User: The target is the Brix domain of ribosome production factor 1 from Saccharomyces cerevisiae.

Target sequence: PKIFLTTNVNAKKSAYEFANILIEILPNVTFVKRKFGYKLKEISDICIKRNFTDIVIINEDKKKVTGLTFIHLPEGPTFYFKLSSFVEVKKIVGHGRPTSHIPELILNNFQTRLGQTVGRLFQSILPQNPDIEGRQVITLHNQRDYIFFRRHRYVFKDNERVGLQELGPQFTLKLKRLQRGIKE

Starting nanobody, numbered sequentially along the chain: EVQLVESGGGLVQPGGSLTLSCAASGFTDIILVSAWYRQAPGKKRELVAGIFGKGRIAYADSVKGRFTISRDNAKNSVYLQMNSLRAEDTAVYYCAAQGLSRRGGRIVDYWGQGTLVTVSS

Co-folded model of the target and the binder:
Amino acid sequence: PKIFLTTNVNAKKSAYEFANILIEILPNVTFVKRKFGYKLKEISDICIKRNFTDIVIINEDKKKVTGLTFIHLPEGPTFYFKLSSFVEVKKIVGHGRPTSHIPELILNNFQTRLGQTVGRLFQSILPQNPDIEGRQVITLHNQRDYIFFRRHRYVFKDNERVGLQELGPQFTLKLKRLQRGIKE
Amino acid sequence: EVQLVESGGGLVQPGGSLTLSCAASGFTDIILVSAWYRQAPGKKRELVAGIFGKGRIAYADSVKGRFTISRDNAKNSVYLQMNSLRAEDTAVYYCAAQGLSRRGGRIVDYWGQGTLVTVSS
């Protein structure tokens, strides 16, 4: 995939901090600040000409990231997720340091028809060739249409244990809109 | 709410083989790491083998080439095939898992009760 990442118009610091997280985990990402005066259709047309496969939009309101929009190019579909329960890395006790290694993806509990559709989105956007040396894993756990995002590193400690160290951040997604075309 | 139940321990002669099984139930949690540990009398518990993620495997140096960890996701079970057993392999073997709680919020550790393996002539 070739991913164009942007924000809503007039986004604040929290959107850019979240963008840095997505740059670390999404493959082949180009981040561009949202310019006033460009409609989504115009951005989509430019992205299609430049052979982008997807657009990701970070939605931010009142200094908090509130949503993520995923658009498949050239003709959709478009997914909008409400984002809630964000916990930044520094607030996670015992967290490790995330790296730029591409993480492994594990999807859990996406077996319903809608779940399979959402699961295919995440598999298409997140890389299929993780950097094994990074030992990083992203889990997306779907429970009653709430999708819990977590990121961990597998750790090995001197023959004492294998285990997990949380890297963060934490957040929850809930699909609010799925449409066949490109929005607006 | 995950429960781990080991089976397959027993008495075996040196050079023999034994298969340990660990069945997991209560599956609303994501299990990301499954492992076998052992504790011999007077010694600290040590990792024997782990399987994690989409199937990456780690072994302690002392068991490489002799033991094989495997996983059957359909049966929610993890196995330890132990071949070429030695007296030094005598220990209580514990199945362990580490995963995420039902809401994905916390790392949770689960341990079985242990199964005794005795390697003796």

Model: Every structure and outcome here reflects how a prediction model sees the interface, not a laboratory measurement.

User: What does changing the binder's glycine 53 to alanine do?

Model: It is predicted to stabilize the complex slightly. In CDR2, Gly53 makes a backbone hydrogen bond to the target's Tyr154. Alanine trades this for light contact with target Ile106 and Tyr154, so its methyl group may cover a little hydrophobic surface. This becomes the working design.

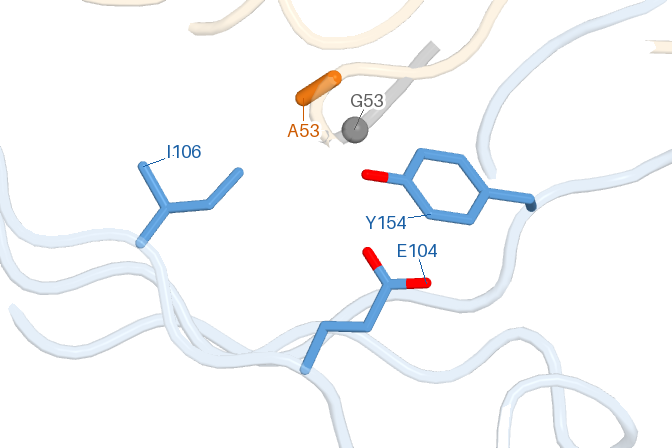
Glycine 53 to alanine, with the old residue in gray, the new in orange, and target Glu104, Ile106 and Tyr154 in blue. Throughout, dashed lines are the polar contacts of just the one model drawn; the discussion ignores those that don't recur across predictions.

User: What about aspartate 29 to leucine, lysine 54 to arginine and isoleucine 107 to proline?

Model: That design is expected to be a weaker binder and is dropped. In CDR1, Leu29 loses aspartate's backbone hydrogen bond to target Asn108 and its contact with His141. Arg54 in CDR2 gains a salt bridge to target Glu104 but leaves Ile106. Pro107 in CDR3 still meets target His152 and Leu164, though proline may constrain the loop. No single substitution can be blamed.

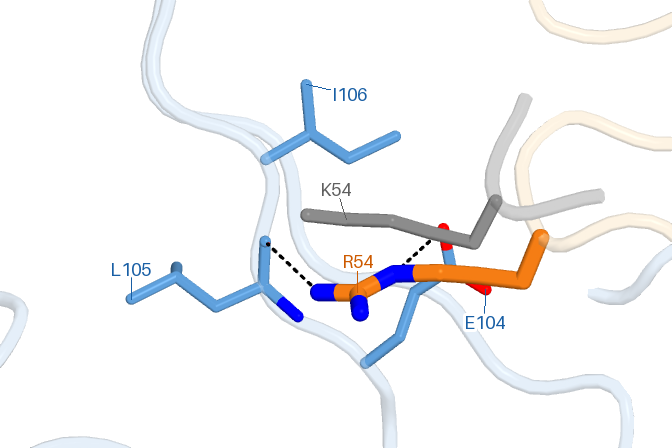
Lysine 54 to arginine, beside target Glu104, Leu105 and Ile106.

User: And alanine 58 to arginine?

Model: Predicted stability is about the same, so Ala58 stays. Either side chain at this CDR2 position rests against target Phe156, and the added length and charge seem to offer little.

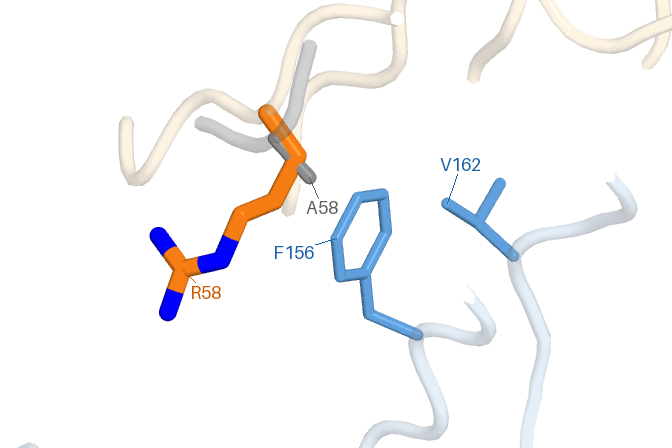
Alanine 58 to arginine, with target Phe156 and Val162.

User: How do glycine 50 to methionine, alanine 53 to lysine and leucine 100 to threonine fare?

Model: They are predicted to destabilize the complex greatly, and none is kept. In the working design, Gly50 and Ala53 of CDR2 graze the target, while Leu100 of CDR3 lies against target Thr139 and His152. The variant cannot be placed reliably, so crowding in CDR2 and lost hydrophobic contact in CDR3 are only possible explanations.

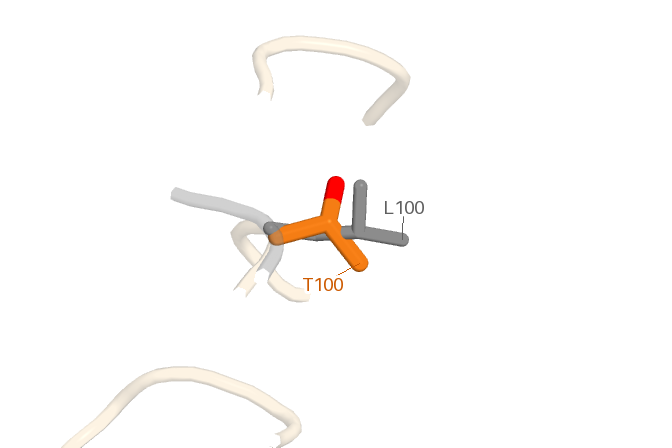
Leucine 100 to threonine, with the old binder overlaid on the new pose.

User: What comes of aspartate 29 to phenylalanine, valine 33 to leucine and alanine 58 to isoleucine?

Model: A weaker binder is expected, so the working design stands. Val33 in CDR1 nestles among target Tyr154, Val162, Gly163 and Leu164. Leucine retains only Val162, suggesting that its longer shape fits poorly. Phe29 also loses steady contact with the target, which may contribute, while Ile58 still touches target Phe156.

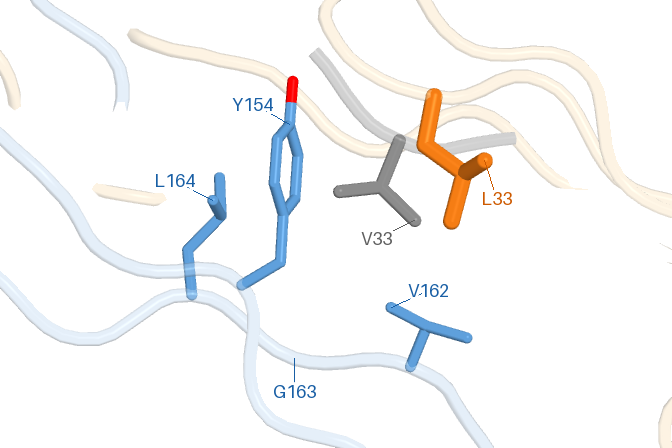
Valine 33 to leucine, with target Tyr154, Val162, Gly163 and Leu164.

User: What about valine 33 to asparagine, lysine 54 to methionine and arginine 56 to glycine?

Model: This set is predicted to destabilize the complex severely and is discarded. Polar Asn33 only skims the largely hydrophobic patch that valine occupies. Met54 loses lysine's hydrogen bond to the backbone of target Leu105, and Gly56 in CDR2 loses arginine's to the backbone of target Ile132. These losses plausibly add up.

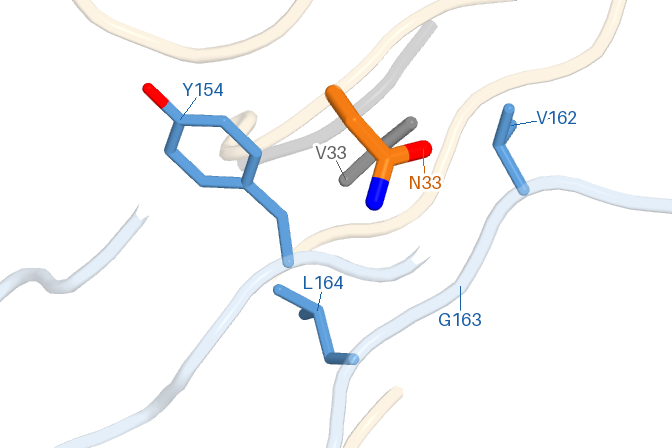
Valine 33 to asparagine, with target Tyr154, Val162, Gly163 and Leu164.

User: And glutamine 98 to tyrosine by itself?

Model: Predicted binding is essentially unchanged. Gln98 in CDR3 lies along target Gly163 and Leu164, hydrogen bonding to the latter's backbone. Tyrosine gives up that bond but extends the contact to target Val162, apparently an even trade. The working design keeps glutamine.

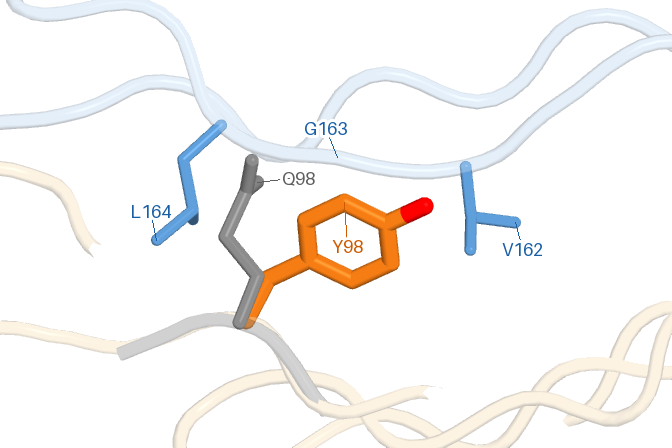
Glutamine 98 to tyrosine, beside target Val162, Gly163 and Leu164.

User: What happens with arginine 56 to histidine, glycine 99 to tryptophan and isoleucine 107 to valine?

Model: They are expected to make a weaker binder and are not carried forward. His56 hydrogen bonds to target Glu104 in place of the Ile132 backbone. Val107 preserves isoleucine's contacts. In CDR3, Gly99 brushes target Leu164, whereas Trp99 finds no steady partner. The binder's Val33 also loses target Tyr154 and Gly163, so the substitutions may disturb how the loops sit.

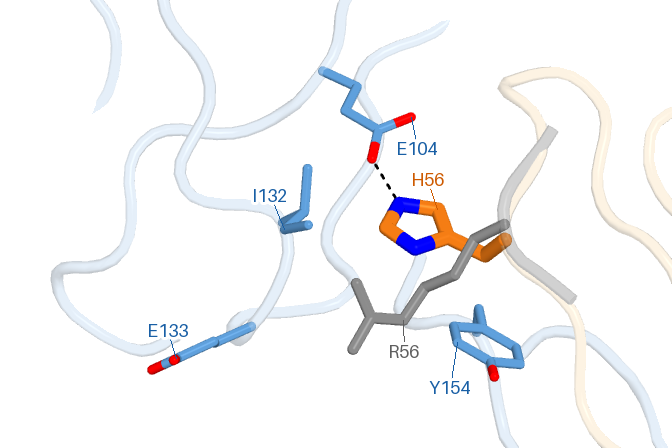
Arginine 56 to histidine, with target Glu104, Ile132, Glu133 and Tyr154.

User: How about isoleucine 30 to glycine, alanine 53 to arginine and glycine 104 to threonine?

Model: The prediction is a much weaker binder, leaving the working design unchanged. Beforehand, Ile30 in CDR1 contacts target Asn108 and His141, and the backbone of Gly104 in CDR3 bonds to target Arg150. Afterward, the binding position is too uncertain to read contacts from. Removing isoleucine's side chain could matter, as could again putting a long, charged residue at binder position 53.

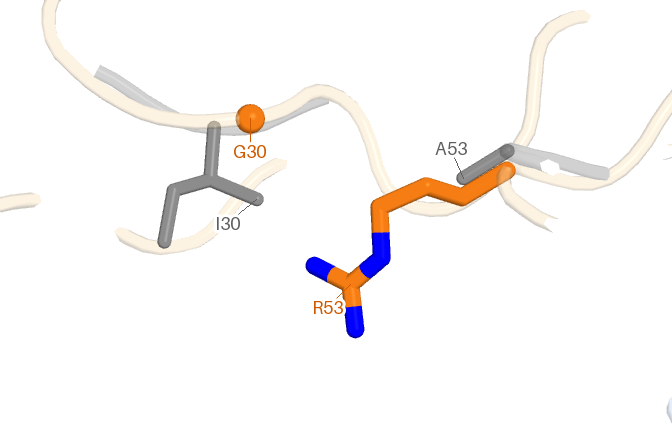
Isoleucine 30 to glycine and alanine 53 to arginine, with the old binder overlaid on the new pose.

User: And isoleucine 30 to leucine, lysine 54 to tyrosine and isoleucine 107 to serine?

Model: These are predicted to destabilize the complex slightly and are set aside. Leu30 keeps target Asn108 and exchanges His141 for Ile106 and Thr139. Tyr54 loses the bond to target Leu105 while reaching Pro130, and small, polar Ser107 lets go of target His152 and Leu164. The new contacts may partly offset the losses.

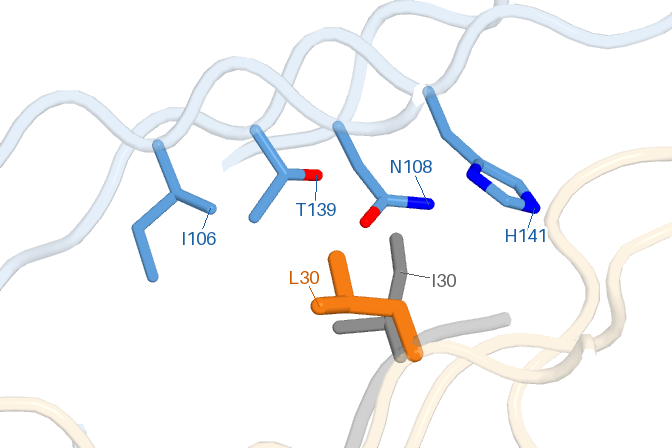
Isoleucine 30 to leucine, with target Ile106, Asn108, Thr139 and His141.

User: What about aspartate 29 to threonine, tyrosine 59 to glutamate and glycine 105 to glutamine?

Model: This is expected to be a stronger binder, and it becomes the working design. Gly105 in CDR3 grazes target Arg150, and glutamine adds faint contacts with Glu166 and Gln170. Glu59 in CDR2, like tyrosine, only brushes target Phe156, and Thr29 loses the bond to target Asn108. Those changes explain little. The benefit may be indirect, since the binder's Arg103 now meets target Phe148 and makes a backbone hydrogen bond to Arg150.

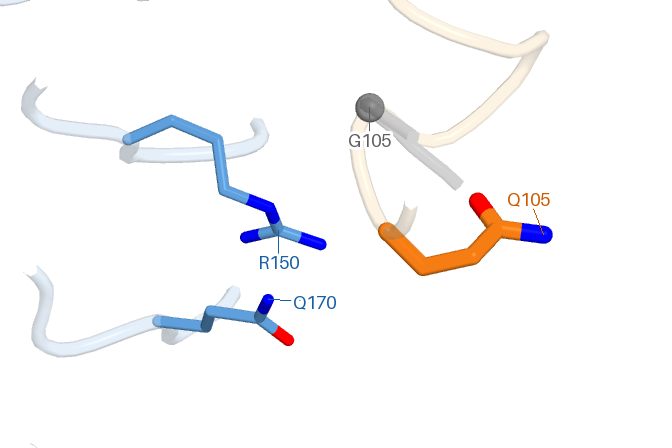
Glycine 105 to glutamine, near target Arg150 and Gln170.

User: How do valine 33 to isoleucine, glutamine 98 to tyrosine and isoleucine 107 to arginine fare?

Model: Together they are predicted to destabilize the complex greatly, so the design is dropped. All three original residues touch target Leu164, and no dependable arrangement emerges for their replacements. Tyr98 alone is tolerated in an earlier design, which points toward Ile33, Arg107 or the combined bulk around one patch.

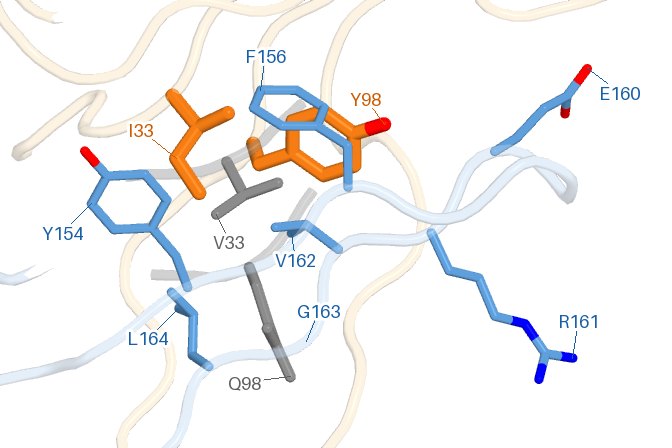
Valine 33 to isoleucine and glutamine 98 to tyrosine, with target Tyr154, Phe156 and Glu160 through Leu164.

User: And glutamate 59 to tyrosine, glutamine 105 to methionine and isoleucine 107 to arginine?

Model: Expected binding stays about level, and the working design holds. Met105 settles against target His141, Phe148 and Arg150, with a backbone hydrogen bond to Arg150. Arg107 bonds to the backbone of target Leu164 but loses His152 and Gln165, while Tyr59 remains peripheral. Gains and losses may cancel. Since Arg107 is tolerated here, the preceding result more likely reflects Ile33 or that particular combination.

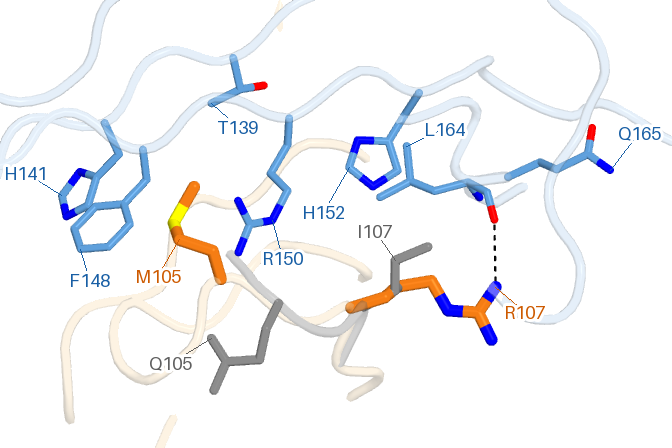
Glutamine 105 to methionine and isoleucine 107 to arginine, with target residues including His141, Phe148, Arg150, His152 and Leu164.

User: What comes of phenylalanine 52 to valine, arginine 103 to methionine and isoleucine 107 to threonine?

Model: A weaker binder is predicted, and none is kept. Val52 in CDR2 holds on to target Tyr154 and swaps Val162 for Phe156. Met103 in CDR3 preserves arginine's contacts, but Thr107 retains only target Leu164. The binder's Lys54 also loses its bond to target Leu105, and framework Tyr37 comes away from target Arg161, so the cost may be spread out.

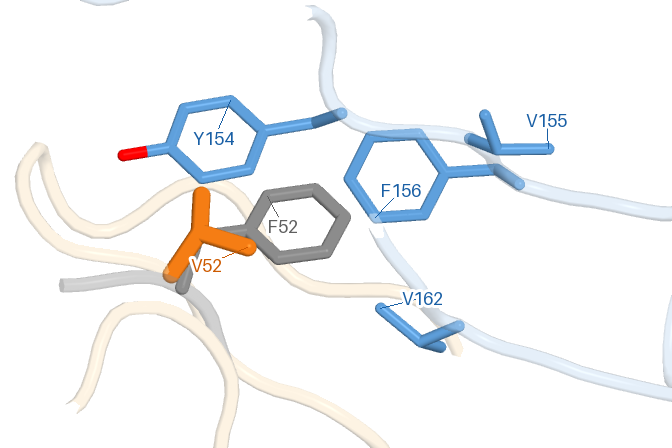
Phenylalanine 52 to valine, with target Tyr154, Val155, Phe156 and Val162.

User: What about phenylalanine 52 to serine alone?

Model: It leaves predicted stability about the same, and Phe52 stays. Serine still contacts target Tyr154, though no longer Val162. The aromatic ring therefore seems dispensable, and its removal alone is unlikely to explain the preceding result.

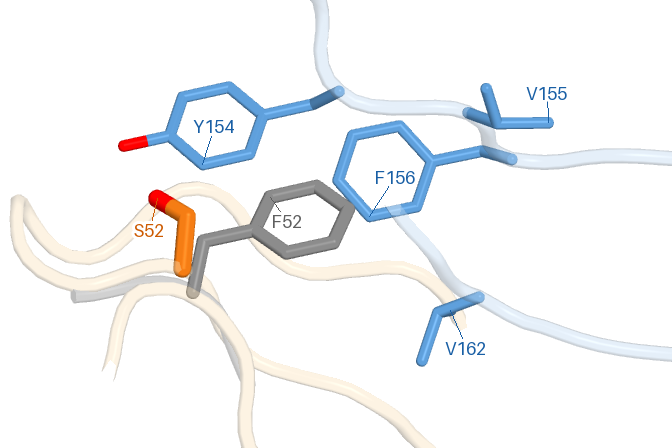
Phenylalanine 52 to serine, with target Tyr154, Val155, Phe156 and Val162.

User: And glutamine 98 to tyrosine, glycine 104 to threonine and glutamine 105 to methionine?

Model: This set is predicted to stabilize the complex and joins the working design. Tyr98 again trades a hydrogen bond for contact along target Val162 to Leu164. Thr104 loses glycine's backbone bond to target Arg150, but Met105 supplies one and lies against His141, Phe148 and Arg150. Flexible, nonpolar methionine plausibly suits those rings. Still, Tyr98 and Met105 each also appear in a design with no predicted gain, so the credit belongs to the combination.

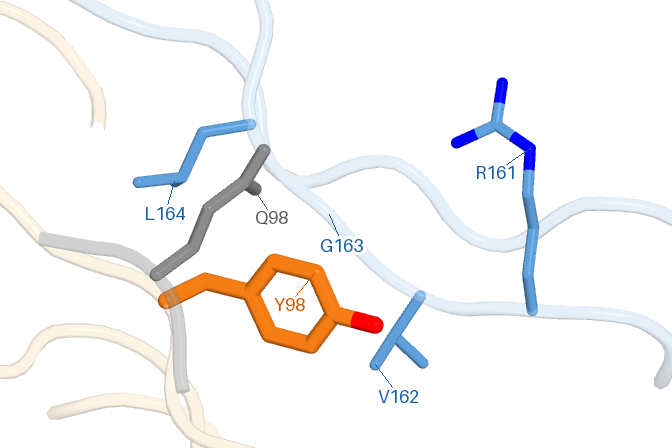
Glutamine 98 to tyrosine, with target Arg161, Val162, Gly163 and Leu164.

User: Which design is best overall?

Model: That last one, which is expected to be a far stronger binder than the start. It differs by carrying Thr29, Ala53, Glu59, Tyr98, Thr104 and Met105, and its interface is predicted with confidence.

Its sequence: EVQLVESGGGLVQPGGSLTLSCAASGFTTIILVSAWYRQAPGKKRELVAGIFAKGRIAEADSVKGRFTISRDNAKNSVYLQMNSLRAEDTAVYYCAAYGLSRRTMRIVDYWGQGTLVTVSS

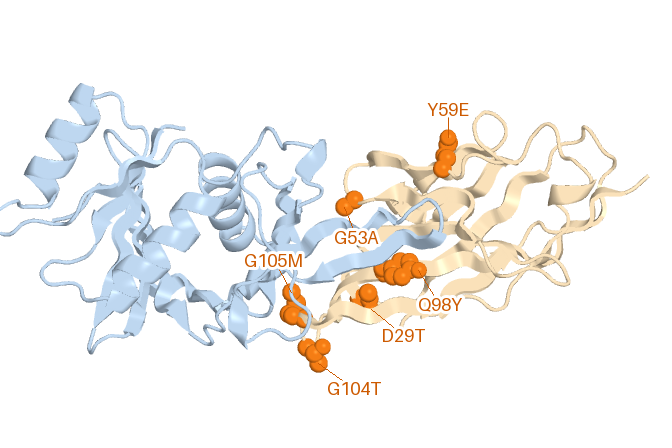
The final complex, with the target in pale blue, the binder in pale orange and side chains that differ from the start as orange spheres.

User: What does this target want from a binder?

Model: The predictions favor close, mostly hydrophobic coverage of the target strands bearing Tyr154, Phe156, Val162 and Leu164. The binder provides it through Val33, Leu47, Tyr98 and Ile107, while its Tyr37 hydrogen bonds to the backbone of target Val162. Nonpolar Ile30, Leu100 and Met105 extend that coverage toward target His141, Phe148, Arg150 and His152. At binder positions 54 and 56, the long hydrogen bond donors lysine and arginine reach the target's backbone near its acidic Glu104.

Compact side chains appear preferable at binder positions 33 and 53, with valine at the first and alanine slightly ahead of glycine at the second. Positions 52 and 58 look more forgiving. The predictions argue against replacing Val33, putting lysine or arginine at 53, stripping the side chain from 30 or 56, or shrinking Ile107, although each of those warnings rests on designs with several substitutions at once.